Side-chain preferences at the surface of an actinomycete DUF1330 protein

A glutamate projects from a helix of the target, a DUF1330 domain-containing protein from Actinomycetes, and places a negative charge in the middle of a strip of alanine and leucine side chains. A helical minibinder of 91 residues is modelled against this surface. All structures and binding effects described here are computed predictions, not measurements, and may be mistaken.

Target sequence: MTAPAYAIAYLTEIRIGDEIKEYIRRIDSTVDAFGGHFVIHGGDLTAMEGEWPGDIIMIAFPSKALALEWYASPEYQDILALRTEHSEGIAAIVEGVPAGYRAVAKLDQLPA

Starting binder sequence: NYFSKLTENRLARMIKESPMSLKKALMTFTQIAIERGVDSLKDMMKILKKFEPIFKKRFGKEYDEKKVDKLVEKMFKKGYKQKLKQDKLNQ

Predicted structure:
């Protein structure tokens, strides 16, 4: 059983122009090719703790392998600079948890 | 083998066409192999040799076999260790 994975970006500045718009027009097909789908795309954020001046973008993939293959694909890499050169932020791909996961399972990983 | 035809084609296209440095392409290649189930250094190195002609065509003289082999061994050992840690969590 393969855990899902997430491509997450936190963008503290986005300079909206032709480049960002072009990125938005082209990204869906790159994501679709690897079975991904958007789960957060700059949705309304309420800061509960600390300062959160940026936007979250989150794309779910069926596996970390597929997320990595998407990011590395020629089609995504061809549009990547449209975003990265016209925004500020950080991004990562992170493995999720399997179905039925409960937080208490984390205790088995922690030191005694 | 570890890779479907689809996965092999995706990796070949990544190596041929993605605007990545050699180091970044090797790191990404190694991480994808780990996530696709490669679980021994022996098998990782076999897979690297399978794709080596594509790497050499794209990167030319930059592709030094000795340096690449050592780099991929290091990347695999580190990445696979992290994968084993994560898999214990997800049991």
């Amino acid at each position: 059983m393969t855990a899902p994975a997430y491509a997450i970006a936190y963008l503290t500045e986005i300079r909206i122009g032709d480049e960002i718009k072009e990125y938005i027009r082209r990204i869906d097909s790159t994501v679709d090719a690897f079975g991904g789908h958007f789960v957060i795309h700059g949705g309304d954020l309420t800061a509960m703790e600390g300062e959160w001046p940026g936007d979250i973008i989150m794309i779910a993939f069926p596996s970390k392998a597929l997320a990595l293959e998407w990011y590395a694909s020629p089609e995504y890499q061809d549009i990547l600079a449209l975003r990265t050169e016209h925004s500020e932020g950080i991004a990562a791909i992170v493995e999720g948890v399997p179905a039925g996961y409960r937080a208490v399972a984390k205790l088995d990983q922690l030191p005694a | 083998n570890y890779f479907s035809k689809l996965t092999e084609n995706r990796l070949a296209r990544m190596i041929k066409e993605s605007p990545m440095s050699l180091k970044k392409a090797l790191m990404t290649f190694t991480q994808i192999a780990i996530e696709r189930g490669v679980d021994s250094l022996k098998d990782m190195m076999k897979i690297l040799k399978k794709f080596e002609p594509i790497f050499k065509k794209r990167f030319g003289k930059e592709y030094d076999e000795k340096k690449v082999d050592k780099l991929v061994e290091k990347m695999f050992k580190k990445g696979y260790k992290q994968k084993l840690k994560q898999d214990k969590l997800n049991q």

The glutamate is target Glu69, and its nonpolar neighbours are Ala65, Leu68 and Ala72. The binder's first two helices and the loop between them cover this region and extend to target Phe34, Pro74, Glu75 and Gln77, while its fourth helix reaches Glu95, Pro98, Lys106 and Gln109. Each mutant carries one substitution in the binder and is compared with the parent, meaning the best design so far.

The first mutant, p.Ile32Gln, replaces an isoleucine in the second helix that rests against target Leu68 and Glu69. It is a far poorer predicted binder than the starting design. No reliable placement on the target emerges, so its contacts cannot be described. A branched hydrocarbon probably suits the leucine surface better than an amide, which gives up hydrogen bonds to water when buried.

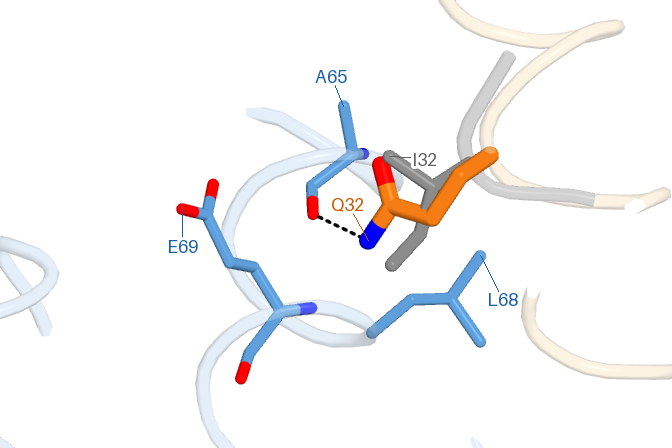
Substitution p.Ile32Gln beside target Ala65, Leu68 and Glu69, with the old side chain in gray, the new one in orange and target residues in blue. Throughout, dashed lines are the polar contacts of just the one model drawn; the text counts only contacts that most of the models share.

In the first helix, binder Arg13 lies against target Pro74 and forms a salt bridge with Glu75. The substitution p.Arg13Gln is predicted to impair binding severely, and the arrangement of the complex becomes uncertain. Glutamine is shorter and neutral, so loss of the charge pairing is a likely cause.

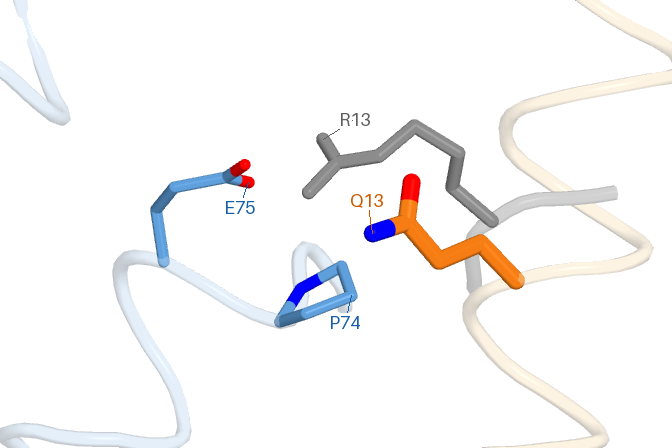
Substitution p.Arg13Gln near target Pro74 and Glu75.

Binder Arg36, in the second helix, touches target Ala65 and pairs with the carboxylate of Glu69. With p.Arg36Pro the design becomes a much poorer predicted binder, again without a dependable binding geometry. Proline cannot supply the salt bridge, and because it lacks a backbone amide hydrogen it may also distort the helix.

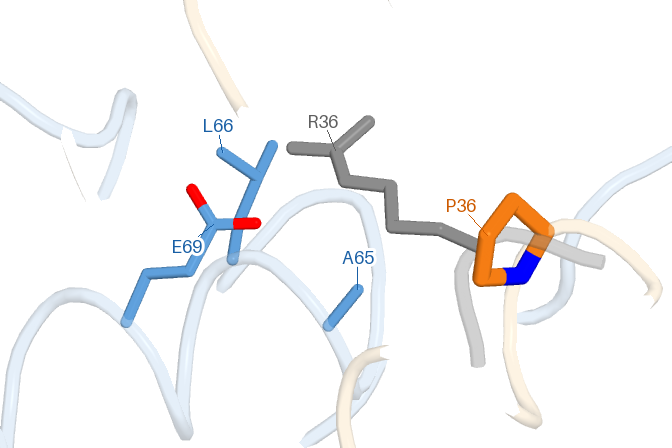
Substitution p.Arg36Pro with target Ala65, Leu66 and Glu69.

The substitution p.Pro19Lys falls in the loop between the first two helices, where the proline contacts target Gln77. It is predicted to improve binding, and this mutant becomes the parent. Lys19 forms a salt bridge with target Asp78 in place of the old contact. The gain plausibly comes from a long, flexible cation reaching an acid that proline leaves unpaired.

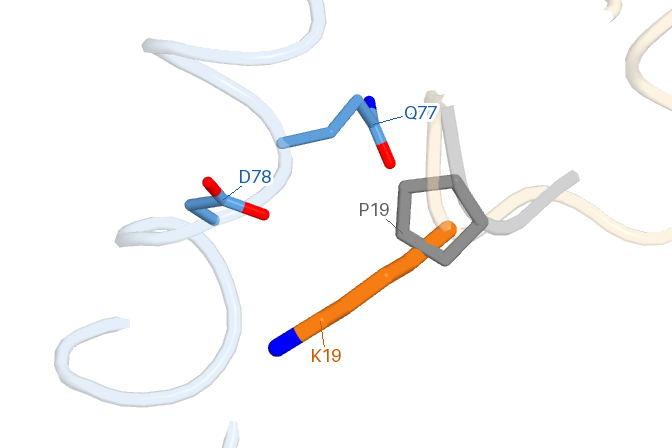
Substitution p.Pro19Lys near target Gln77 and Asp78.

In this parent, binder Gln31 of the second helix only grazes target Leu68. Shortening it by one methylene group, p.Gln31Asn, gives a poorer predicted binder. Asparagine keeps the same marginal contact, so the interface does not explain the result; its weaker tendency to form helices might contribute.

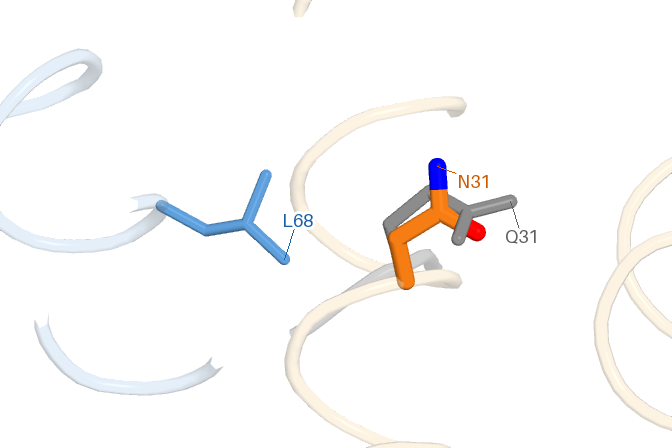
Substitution p.Gln31Asn beside target Leu68.

Binder Glu35 sits against target Lys64 and Ala65, forming a salt bridge with the lysine while lying near the like charge of Glu95. Neutralising it with p.Glu35Gln is predicted to impair binding. Glutamine still touches Lys64 and Ala65, but the salt bridge disappears, as does the one between binder Lys83 and target Glu95. These losses appear to outweigh any relief from repulsion.

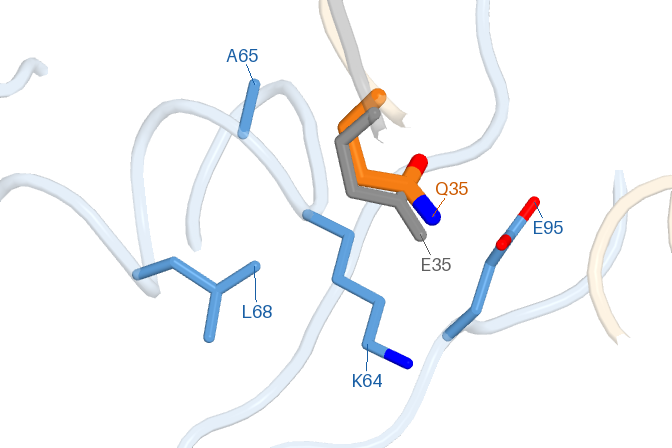
Substitution p.Glu35Gln among target Lys64, Ala65, Leu68 and Glu95.

The mutant p.Ile32Arg puts a long, positive side chain in place of the isoleucine that contacts target Leu68 and Glu69. It is a far poorer predicted binder and has no trustworthy modelled position. Although a cation might seem to suit Glu69, the results with arginine and glutamine together suggest that this position needs compact, nonpolar packing.

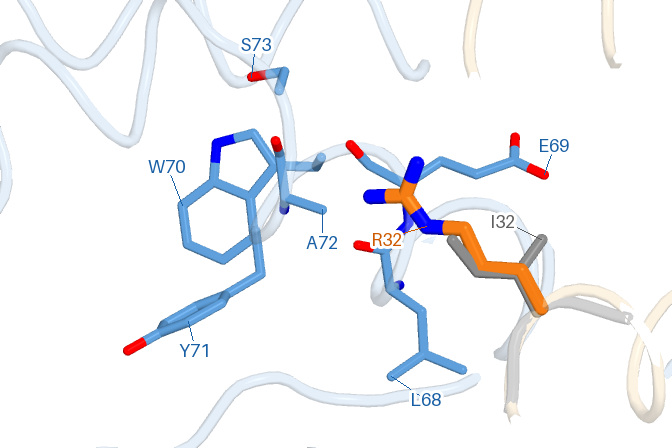
Substitution p.Ile32Arg, laid onto the parent's pose, with target Leu68, Glu69, Tyr71 and Ala72.

In the loop, binder Ser18 hydrogen-bonds to the backbone of target Ala72 and touches Gln77. The substitution p.Ser18Leu is predicted to impair binding greatly. Leucine contacts Ala72 but has no hydroxyl to bond with it. Binder Met20 shifts from target Gln77 to Tyr71, and the hydrogen bonds from binder Arg10 to target Ala33 and from binder Asn90 to target Glu95 are lost. Such scattered changes suggest that the small serine helps to seat the whole binder.

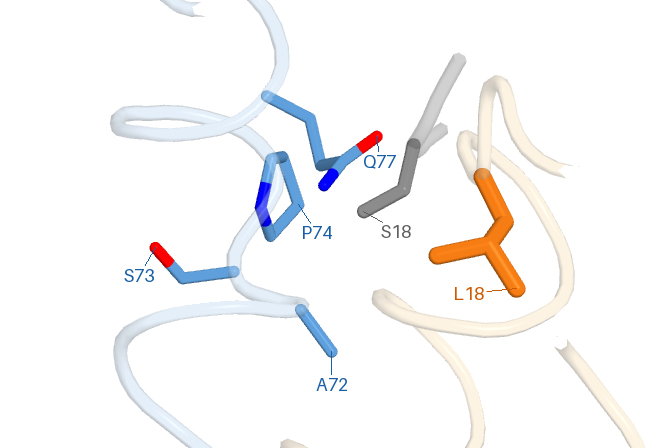
Substitution p.Ser18Leu with target Ala72, Ser73, Pro74 and Gln77.

Binder Leu6, in the first helix, makes no persistent contact with the target. Trimming it with p.Leu6Ala leaves predicted binding essentially unchanged, and the parent is retained. Alanine also stays clear of the target. The hydrogen bond from binder Arg10 to the backbone of target Ala33 is lost, which hints that this bond alone is not decisive.

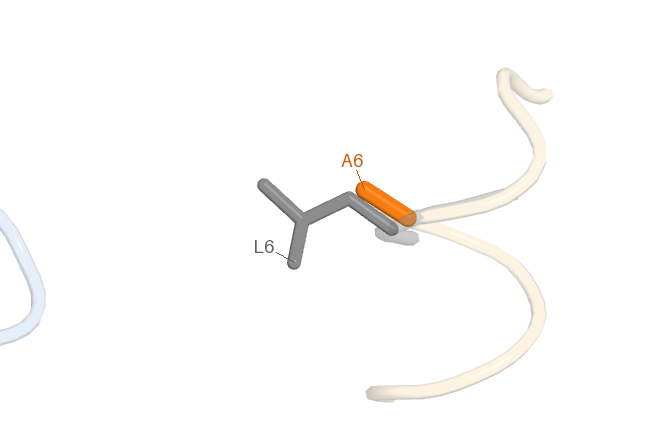
Substitution p.Leu6Ala, with no target residue close enough to be drawn.

The substitution p.Arg13Lys exchanges one cation for another at the position that meets target Pro74 and Glu75. The result is a poorer predicted binder, though the loss is smaller than with glutamine. Lysine preserves both the proline contact and the salt bridge, so the contacts alone do not account for the difference. Charge seems to provide part of the benefit, and arginine's broad, flat guanidinium group may provide the rest.

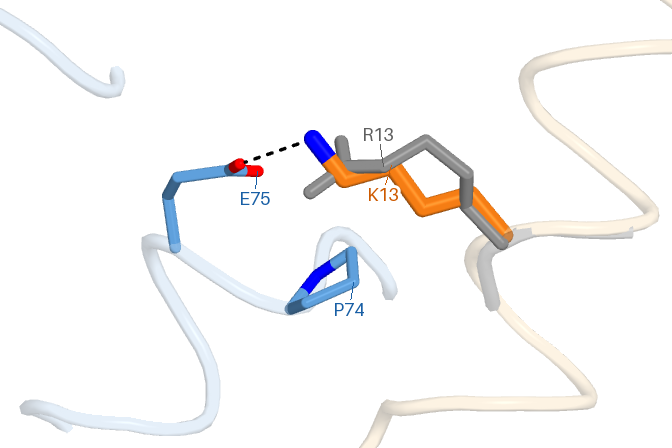
Substitution p.Arg13Lys near target Pro74 and Glu75.

With p.Gln31Lys, a positive charge replaces the amide that lightly brushes target Leu68. This is predicted to impair binding strongly. The lysine brushes Leu68 just as lightly, and again the contacts offer no explanation. Since lysine is well tolerated in helices, helix preference cannot be a general account of this position.

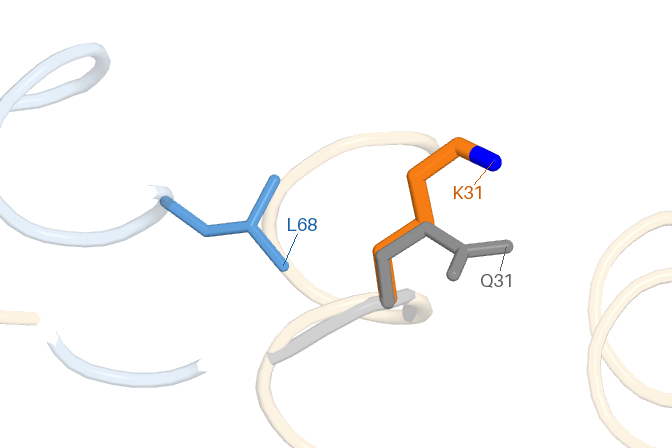
Substitution p.Gln31Lys beside target Leu68.

Binder Arg10, in the first helix, hydrogen-bonds to the backbone of target Ala33, lies along Phe34 and forms a salt bridge with Glu69. The mutant p.Arg10Tyr is a much poorer predicted binder. Tyrosine contacts Phe34 and Glu69 and hydrogen-bonds to the Glu69 backbone, but the salt bridge and the Ala33 bond are gone, as is the bond from binder Ser18 to target Ala72. Aromatic bulk apparently cannot stand in for the charge.

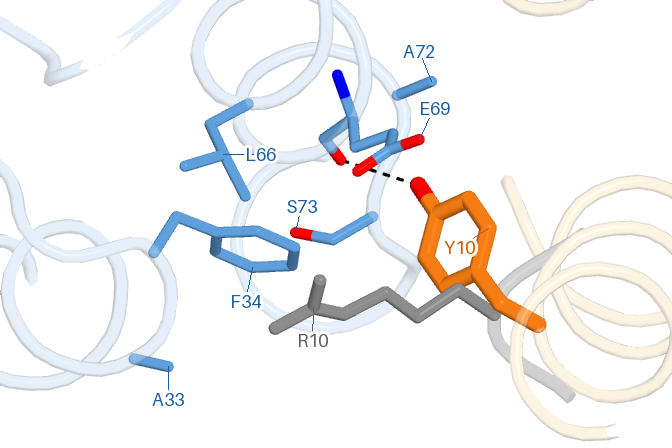
Substitution p.Arg10Tyr with target Ala33, Phe34, Glu69 and Ala72.

A small polar residue, introduced by p.Arg10Ser, replaces the same arginine and its links to target Ala33, Phe34 and Glu69. It is predicted to impair binding sharply. Serine makes no lasting contact, and binder Ser18 loses its hold on target Ala72 and Gln77. Binder Met20 now touches target Tyr71 and binder Gln31 settles against target Leu68, but these gains evidently fail to compensate.

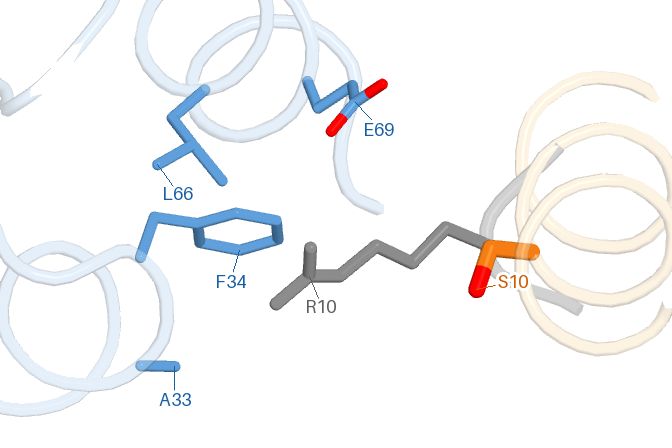
Substitution p.Arg10Ser with target Ala33, Phe34, Leu66 and Glu69.

In the second helix, binder Lys24 makes only glancing contact with target Tyr71. Placing a ring there through p.Lys24Tyr yields a poorer predicted binder. The new tyrosine finds no stable partner, and binder Ser18 no longer touches target Gln77. The ring may be badly placed to reach the target while still disturbing the nearby loop.

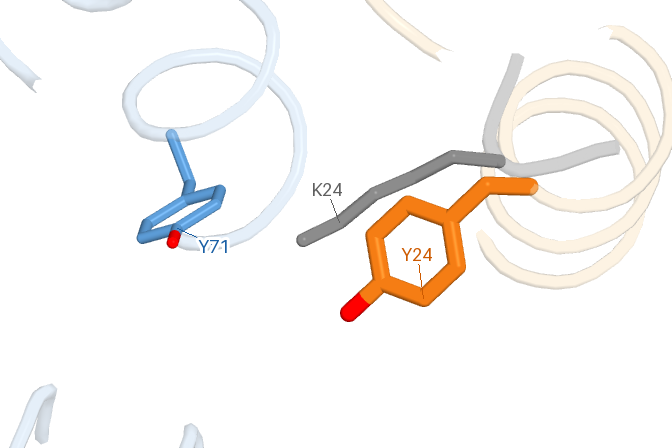
Substitution p.Lys24Tyr near target Tyr71.

The substitution p.Arg36Trp brings an indole to the position where arginine touches target Ala65 and pairs with Glu69. It is predicted to impair binding, although less than proline does. Tryptophan keeps the Ala65 contact and donates a hydrogen bond to Glu69. A neutral donor thus seems to be only a partial replacement for the salt bridge.

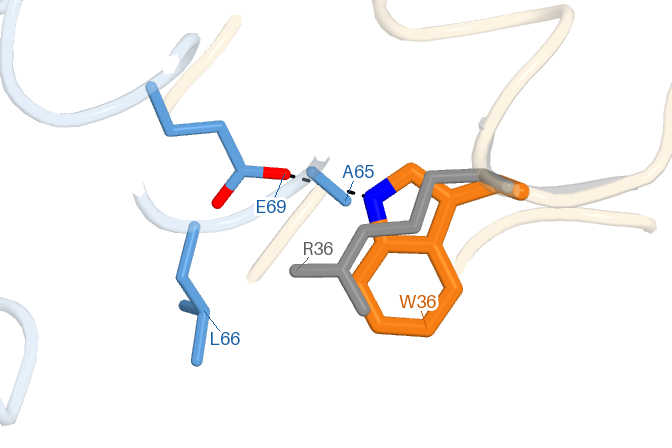
Substitution p.Arg36Trp with target Ala65, Leu66 and Glu69.

In p.Arg10Ala, a methyl group replaces the side chain that spans target Ala33, Phe34 and Glu69. This mutant is a far poorer predicted binder. Alanine does not engage the target, and the hydrogen bond from binder Ser18 to target Ala72 disappears. All three replacements of Arg10 lose that bond, suggesting that the arginine's reach and charge also help to hold the loop in position.

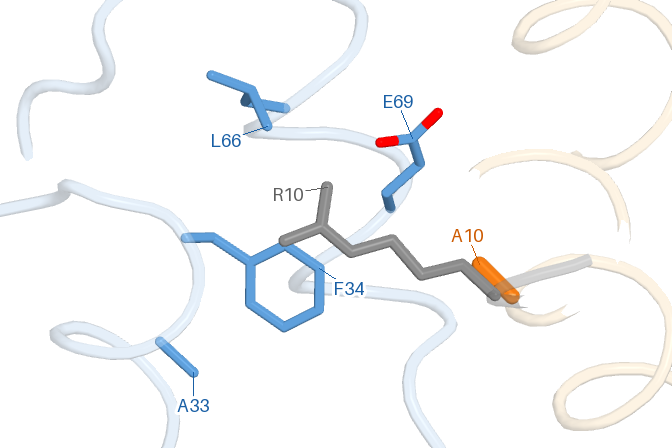
Substitution p.Arg10Ala with target Ala33, Phe34, Leu66 and Glu69.

Binder Thr28, one helical turn from Ile32, sits at the very edge of contact with target Leu68 and Ala72. The substitution p.Thr28Phe is predicted to improve binding and is carried forward. The phenyl ring lies against Leu68, Tyr71 and Ala72, probably covering a hydrophobic patch that threonine is too small to fill.

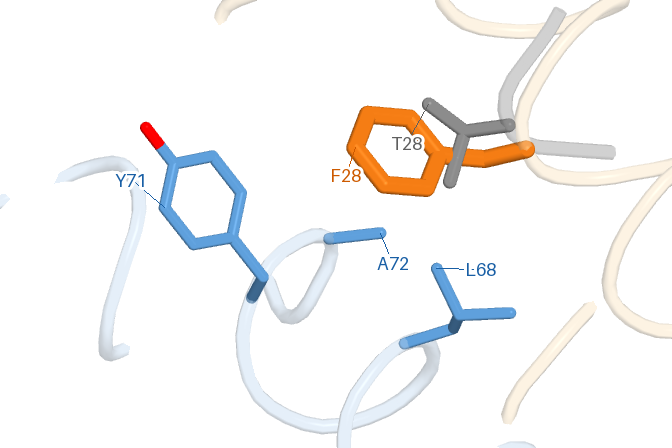
Substitution p.Thr28Phe with target Leu68, Tyr71 and Ala72.

The best design overall combines p.Pro19Lys and p.Thr28Phe. It is a far better predicted binder than the starting design, and its interface is modelled with confidence.

Final binder sequence: NYFSKLTENRLARMIKESKMSLKKALMFFTQIAIERGVDSLKDMMKILKKFEPIFKKRFGKEYDEKKVDKLVEKMFKKGYKQKLKQDKLNQ

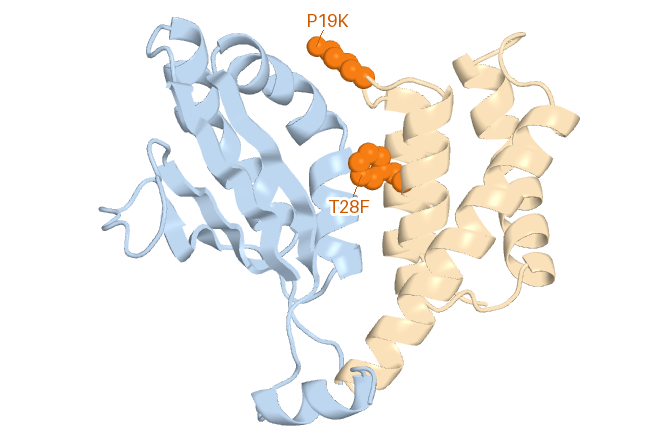
The final complex, with the target in pale blue, the binder in pale orange and the side chains that differ from the start as orange spheres.

For this target, the predictions favour a nonpolar centre bordered by complementary charges. The patch around target Leu68, Tyr71 and Ala72 is best served by isoleucine at binder position 32 and an aromatic ring at 28. The target's acids call for long cations: arginine at binder positions 10 and 36 for Glu69, arginine in preference to lysine at 13 for Glu75, and lysine at 19 for Asp78. A small hydrogen-bond donor at binder position 18 suits the backbone of target Ala72, and an acid at 35 suits target Lys64. The fourth helix also contributes contacts, including binder Lys83 and Asn90 with target Glu95, but no mutant tests them directly.

The predictions argue against polar or charged residues at position 32, a bulky hydrocarbon at 18, proline at 36 and neutral replacements for the interface arginines. They also favour keeping Lys24 and Gln31, despite their slight contacts, whereas position 6 accepts alanine. Added bulk is favoured where it meets a nonpolar surface without displacing a salt bridge or hydrogen bond.